# Designing a minibinder against Halococcus thioredoxin

The surface covered by this binder is a patch of loops, bordered by helices and a strand, on thioredoxin from Halococcus. It includes the WCGPC motif that thioredoxins use for redox chemistry. The binder was a helical protein of 88 residues.

Target sequence: MSVTLKDFYADWCGPCKTQDPILEEIEADRDGSVEFEKIDVDEDQETANEYQVRSIPTLVVENDDGVVERFIGVTQRDEIESALDEAGA

Starting binder sequence: SEEEFEELSAEEIRDLNAIIQYFEEKFDAILDEAEDEELSNELIGIFWKAQNEAWEKFADGEIDLEGVRELFEAILEEAAEKLEEAKQ

A model of the two together, with the target as the first chain:
């Protein structure tokens, strides 16, 4: 099962800077089992619209079957880890 | 200052996220009426910028949670006016 975490962000987004180190720690611990994608909503509005992103940061955890979980706002490690596990990572 | 977001408690972050989510639902109703993609993208951008302003001002102590709600009420009003103008 391929697991992806999409991180929708913007350079002007202060809360996104709080989210970034949390994601970096998770990525280091997952040893390549999860694809981490960063989506700059100013550069890729089409993808942000496709996922109906209205708030940033927004995290979308998905696998081969589709979206597993969405998180709106700064999200703590435990919640993200649980969603990744649920997705098959 | 530059560390405001890092100094917010987990409860404060949760409270802000809840307010943003509440207003996101109201904002979605406006977006459902926007039939022009360019208008929709403009409205979404306005909401994204309002969220960042709310986070910064709350973290800096410039506004409290009621101030955050007032900021979003003003942004919703602006978005609704832009939608109504586009229908003219």
């Amino acid at each position: 099962m391929s697991v992806t975490l999409k991180d929708f962000y913007a350079d002007w987004c202060g809360p996104c800077k709080t989210q970034d180190p949390i994601l970096e720690e998770i990525e280091a611990d997952r040893d390549g089992s999860v694809e981490f994608e960063k989506i700059d909503v100013d550069e890729d509005q089409e993808t942000a619209n496709e996922y109906q992103v209205r708030s940033i940061p927004t995290l979308v955890v998905e696998n081969d079957d589709g979206v597993v979980e969405r998180f709106i706002g700064v999200t703590q490690r435990d919640e993200i880890e649980s969603a990744l596990d649920e997705a098959g990572a | 200052s530059e560390e405001e977001f890092e100094e917010l408690s987990a409860e404060e972050i949760r409270d802000l996220n809840a307010i943003i989510q509440y207003f996101e639902e109201k904002f979605d109703a406006i977006l459902d009426e926007a039939e022009d993609e360019e208008l929709s993208n403009e409205l979404i951008g306005i909401f994204w910028k309002a969220q960042n302003e709310a986070w910064e001002k709350f973290a800096d102590g410039e506004i409290d949670l009621e101030g955050v709600r007032e900021l979003f009420e003003a942004i919703l009003e602006e978005a609704a006016e832009k939608l109504e103008e586009a229908k003219q």

Every structure and outcome here was computed, and none rests on a binding measurement. Each candidate was made from, and compared with, the best design so far, called the baseline. All changes were in the binder. The first baseline was the starting design, which could not be placed on the target with confidence.

## 1. N17->I/K49->W/W55->I

Predicted binding was weaker with N17->I/K49->W/W55->I. These changes put hydrophobic groups in place of an amide on the first helix and a charge on the second, and shrank an aromatic residue. Neither design had a reliable pose, so contacts could not explain the decline.

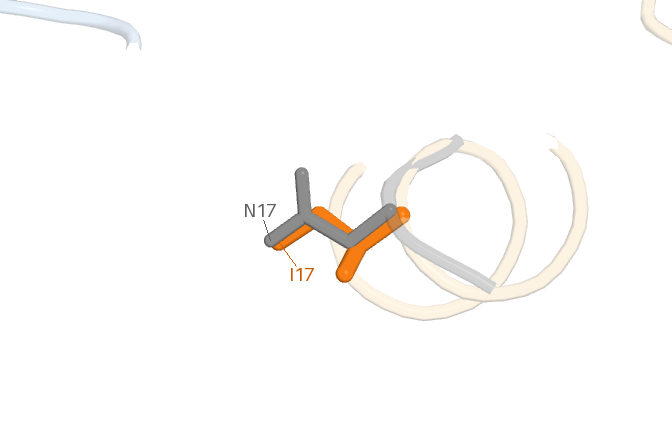
N17->I with the old binder overlaid on the new pose and no target residue near enough to draw; close-ups show old side chains in gray, new ones in orange and target residues in blue. In every panel, a dashed line is a polar contact in that particular model; the discussion ignores those that don't recur across predictions.

## 2. N41->Q

N41->Q was predicted to be harmless but brought no gain. It lengthened an amide side chain on the second helix by one carbon. The binder's placement remained uncertain, and the baseline was kept.

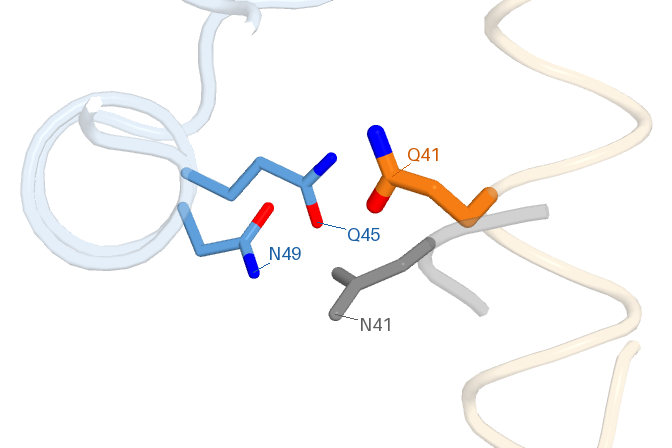
N41->Q beside target Q45 and N49.

## 3. N17->L/E24->M

The pair N17->L/E24->M was predicted to destabilize the complex. Both changes removed hydrogen-bonding groups from the first helix in favor of hydrophobic ones. With the pose still unresolved, no particular contact could be blamed.

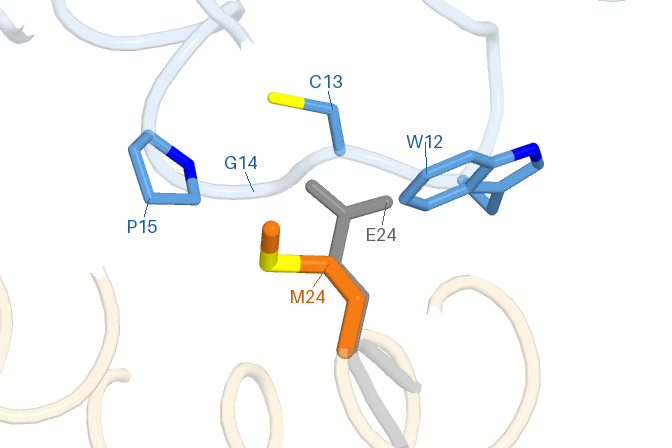
E24->M near target W12, C13, G14 and P15, with the old binder overlaid on the new pose.

## 4. E56->D

E56->D left predicted binding about the same. The second helix kept its negative charge on a shorter side chain, and no dependable pose emerged. The starting design remained the baseline.

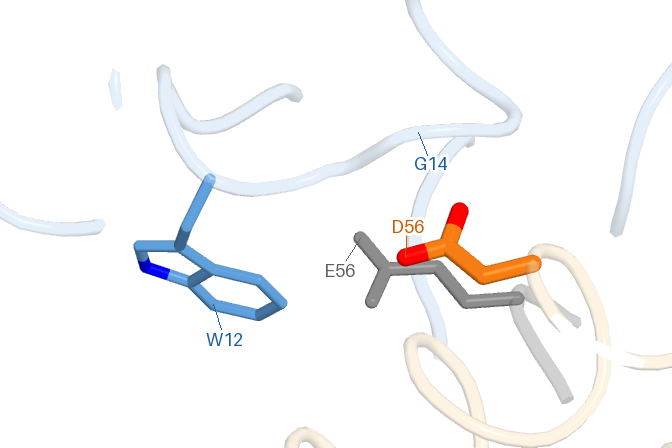
E56->D near target W12 and G14.

## 5. E6->A/G45->K

With E6->A/G45->K, predicted binding was stronger, and both changes entered the baseline. The binder now had a defined pose, in which its K45, on the second helix, hydrogen-bonded to target Q45. Binder A6, in a loop, made no lasting contact. Replacing glycine may also have steadied the helix, and both changes made the binder less negative against an acidic target, but their effects were not separated.

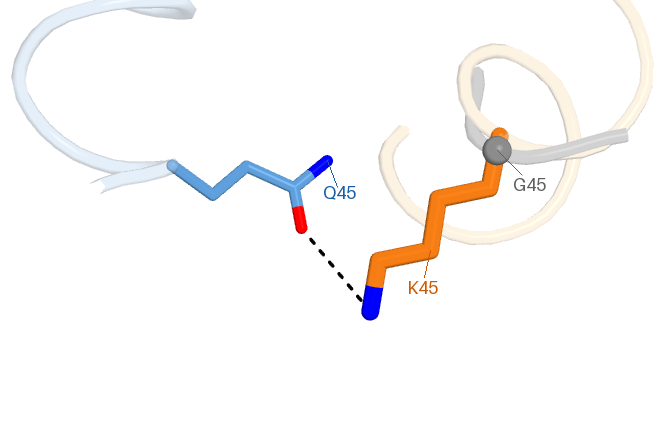
G45->K beside target Q45.

## 6. I13->L/N41->L/Q51->R

I13->L/N41->L/Q51->R was predicted to be very harmful, and the pose became unreliable. In the baseline, binder I13 on the first helix had rested on target V74. On the second helix, binder N41 had touched target Q45 and hydrogen-bonded to target N49, while binder Q51 lay against target S55 and bonded to the backbone of target I56. Leucine cannot make the asparagine's bond, and arginine may have been too long for the glutamine's place, though any of the changes could have been responsible.

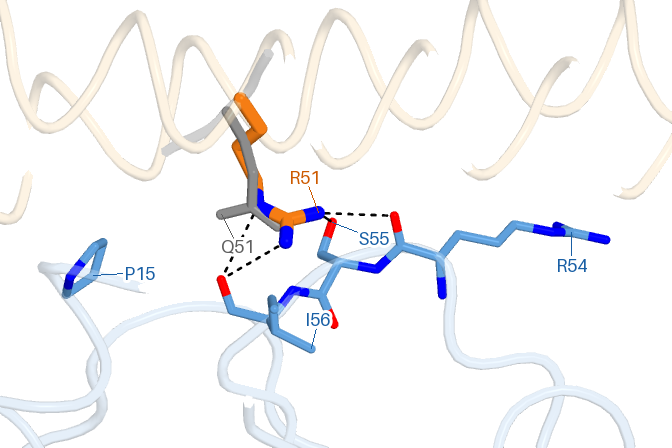
Q51->R near target P15, R54, S55 and I56.

## 7. E24->K/D28->S

Predicted binding was far weaker after E24->K/D28->S. On the first helix, binder E24 had lain against target R54 and I72 and hydrogen-bonded to the side chain and backbone of target S55. Binder D28 had formed a salt bridge with target R54. Removing both acids and putting a positive charge near that arginine probably explained why the pose was no longer well defined.

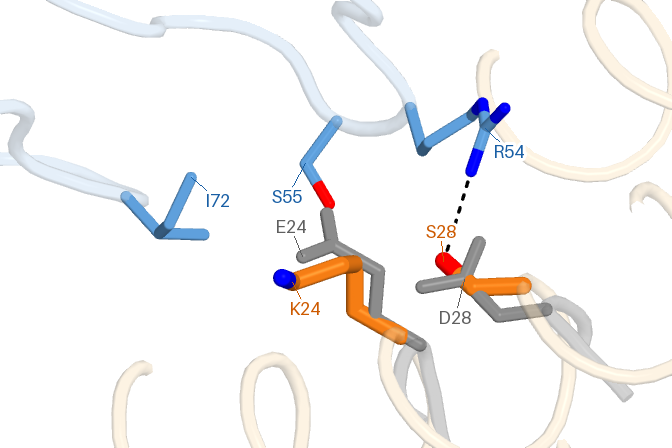
E24->K/D28->S near target R54, S55 and I72.

## 8. W48->Y

W48->Y was predicted to stabilize the complex greatly and was carried forward. Binder W48, on the second helix, had contacted target W12, V41, Q45, A48, R54 and S55, with hydrogen bonds to the backbone of target V53 and R54. Tyrosine gave up Q45, A48 and the R54 bond, kept the rest, and gained packing against target V53 and I56.

As the only change, it earned the credit. The smaller ring, with its hydroxyl, seemed to fit better between these loops, suggesting that fit mattered more than bulk.

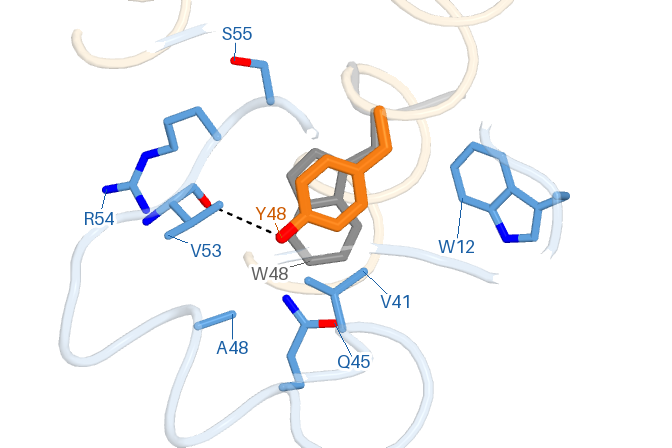
W48->Y among target W12, V41, Q45, A48, V53, R54 and S55.

## 9. I20->L/E24->D/L65->A

Together, I20->L/E24->D/L65->A made little difference to predicted binding and were not adopted. On the first helix, binder L20 settled against target S55 and I72, which isoleucine had only grazed. Binder D24 formed a salt bridge with target R54 and kept the bond to the S55 side chain, but lost the one to its backbone. Position 65, on the third helix, stayed out of the interface.

Elsewhere, binder F5 reached target P15 and T18, and binder N17 packed against target V74. However, binder Y48 lost target S55 and I56, and binder N41 lost target Q45. Gains and losses may have cancelled.

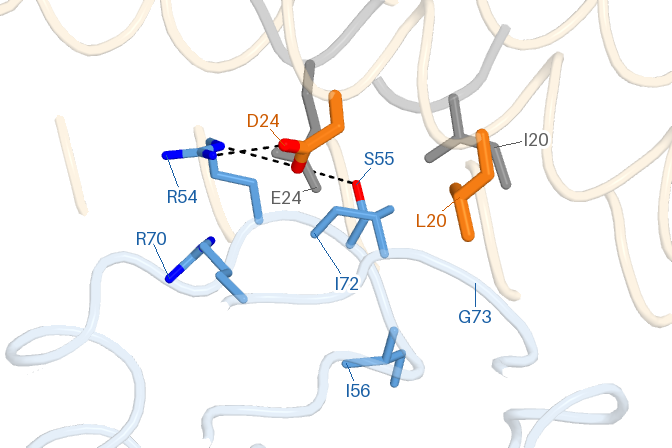
E24->D/I20->L near target R54, S55, I56, R70, I72 and G73.

## 10. F47->Q

F47->Q made predicted binding much weaker. Both residues at this second-helix position touched target R54, but binder E24 lost its bond to the backbone of target S55. An aromatic face can support an arginine's flat, charged tip and long stem, and a flexible amide was probably a poor substitute. The ring may also have braced the binder's own helices.

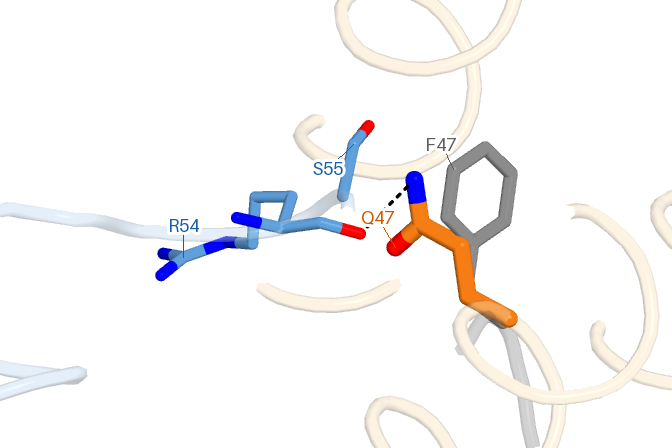
F47->Q beside target R54 and S55.

## 11. I44->T/Y48->W

I44->T/Y48->W was predicted to destabilize the complex severely. On the second helix, binder I44 had brushed target Q45, N49, V53 and R54, whereas threonine brushed only V53. Tryptophan at binder position 48 lost the packing on target V53 and bonded to the backbone of target R54 instead. Binder F27 also left target R54. This agreed with the preference for tyrosine in candidate 8, although threonine may have added to the loss.

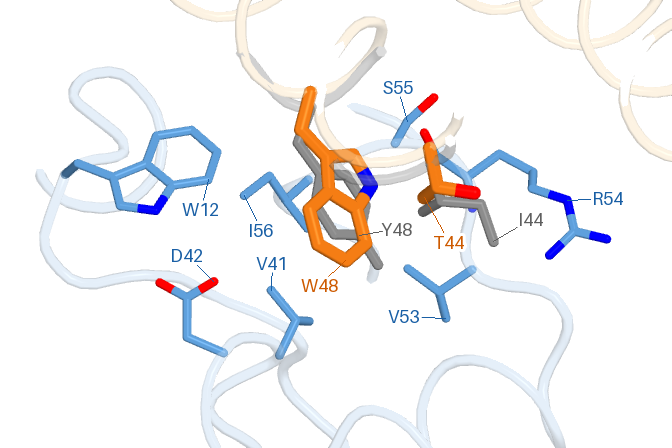
Y48->W/I44->T among target W12, V41, D42, V53, R54, S55 and I56.

## 12. F47->R/E56->K

The changes F47->R/E56->K were predicted to be highly harmful, leaving no trustworthy pose. Binder F47 had supported target R54, so arginine there plausibly both removed that support and repelled its partner. Binder E56 had only skimmed target W12 and G14, making it the less likely cause, though its charge reversal was not tested alone.

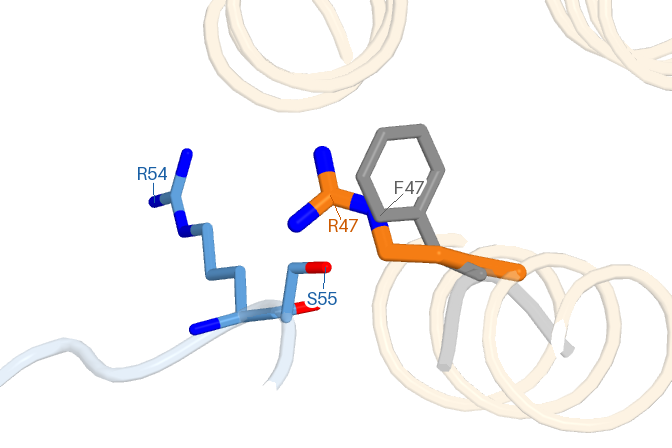
F47->R near target R54 and S55.

## 13. N17->Q/E24->S/E37->T

Predicted binding was much weaker for N17->Q/E24->S/E37->T. Binder Q17 preserved the asparagine's contact with target G73 and its bond to the backbone of target V74. Binder S24, by contrast, scarcely reached target R54 and lost the glutamate's contacts with target S55 and I72. Binder T37, on the second helix, lost a faint contact with target N49.

Binder Q51 gained a bond to the backbone of target R54, but binder F27, Y48 and W55 lost target R54, I56 and V74, respectively. The short, uncharged serine was the likeliest cause.

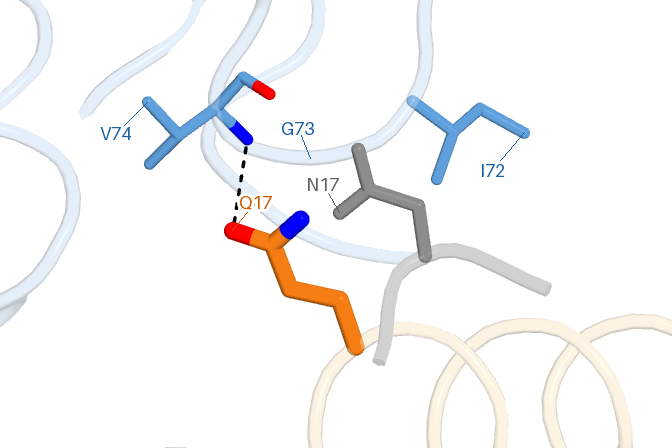
N17->Q beside target I72, G73 and V74.

## 14. F5->N/I20->L/D32->E

F5->N/I20->L/D32->E was predicted to be helpful and became the baseline. Binder L20 lay firmly against target S55, where isoleucine had made only glancing contact with S55 and I72. Binder positions 5, in a loop, and 32, on the first helix, had no persistent target contact before or after. Leucine's shape may have suited the site better, but it had also appeared in the neutral candidate 9, so the credit belonged to the combination.

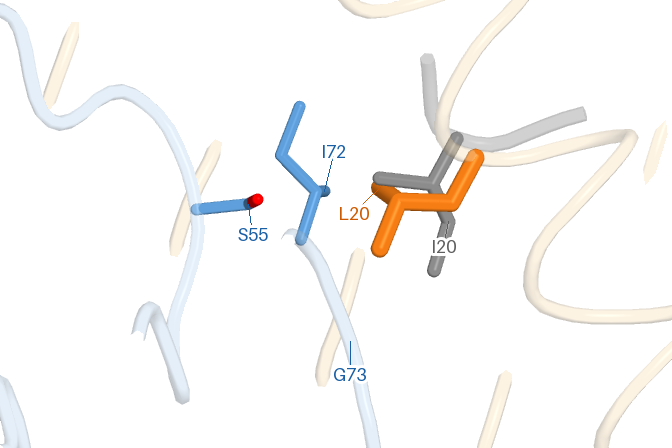
I20->L near target S55, I72 and G73.

## 15. N17->V/L20->R

N17->V/L20->R was predicted to destabilize the complex strongly, and the binder lost its defined placement. Valine lacks the amide with which binder N17 could bond to the backbone of target V74 while resting on target G73. Arginine put a long, charged group where binder L20 had packed against target S55. Either could have disrupted the seating of the first helix.

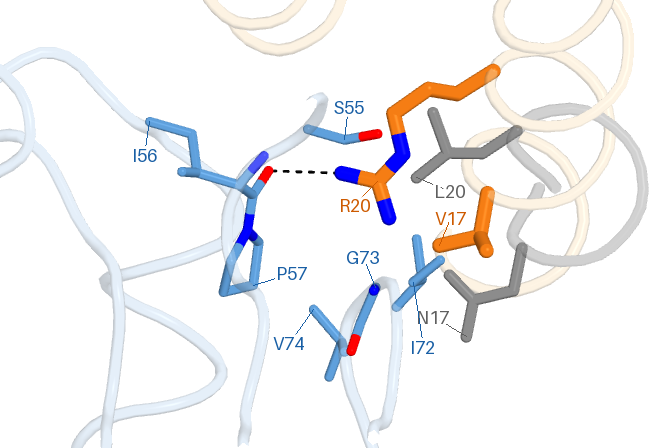
L20->R/N17->V near target S55, I56, P57, I72, G73 and V74.

## 16. E24->D/K82->R

Predicted binding was stronger with E24->D/K82->R, and both were kept. Binder D24 still touched target R54 and I72 and hydrogen-bonded to target S55, but gave up the glutamate's bond to the S55 backbone and its salt bridge with target R70. Binder position 82, on the third helix, remained out of contact.

Binder Q21 and Y48 gained bonds to the backbone of target I72 and V53, respectively, and binder I44 packed against target R54 while binder F27 left it. The shorter acid may have let the helices seat better. It was never tested alone, however, and had brought no net gain in candidate 9.

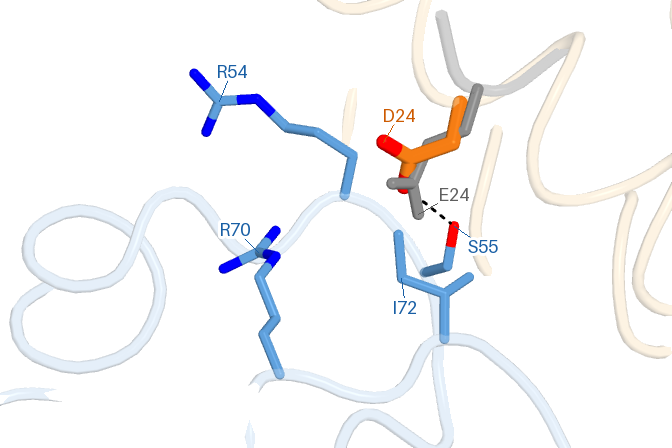
E24->D near target R54, S55, R70 and I72.

## 17. F47->Y/W55->M

F47->Y/W55->M was predicted to be very harmful. Binder Y47 still touched target R54. Farther along the second helix, binder W55 had spanned target P15, T18 and V74, but methionine reached only P15. Binder L20 and D24 lost target I72, and binder N41 lost its bond to target N49.

New contacts from binder L16, F27 and Q51 to target P15, R54 and W12, respectively, did not compensate. Losing the broad tryptophan ring was a plausible cause, though the added hydroxyl at position 47 could have contributed.

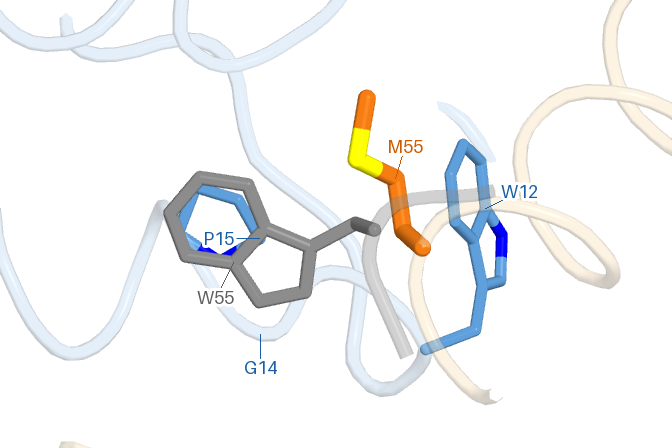
W55->M near target W12, G14 and P15, with the old binder overlaid on the new pose.

## The resulting design and the target's preferences

Candidate 16 was the best overall, with a confidently modelled interface and far stronger predicted binding than the start. It carried F5->N/E6->A/I20->L/E24->D/D32->E/G45->K/W48->Y/K82->R.

Final binder sequence: SEEENAELSAEEIRDLNAILQYFDEKFDAILEEAEDEELSNELIKIFYKAQNEAWEKFADGEIDLEGVRELFEAILEEAAERLEEAKQ

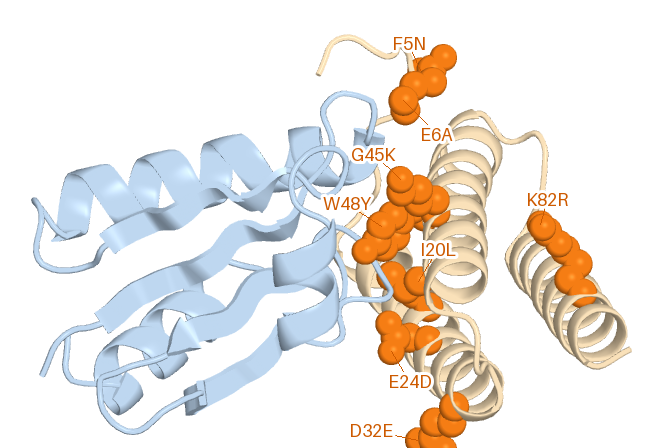
The final complex, with the target in pale blue, the binder in pale orange and side chains that differ from the start as orange spheres.

The predictions favored a binder that gripped the target's V53 to I56 loop with its first two helices. The clearest preferences, each isolated by a single change, were tyrosine over tryptophan at binder position 48, between that loop and target W12 and V41, and phenylalanine over glutamine at position 47, against target R54. That arginine was also surrounded by binder I44, L31, D24 and D28. Either acid served at position 24, with aspartate in the best design.

Evidence from combined changes favored hydrophobic side chains at binder positions 13 and 20, against target V74 and I72, and a broad aromatic at 55 across target P15, T18 and V74. Binder amides supplied hydrogen bonds: N17, Q21, Q51 and N52 to the target's backbone, and N41 to target N49. Binder K49 and N52 also rested on target W12.

The predictions argued against positive charge at binder positions 20, 24, 47 and 51, against removing the acids beside target R54, against hydrophobic replacements for binder N17 or N41, and against shrinking binder W55. These cautions came from candidates with several changes, so they were less certain than the preferences for Y48 and F47.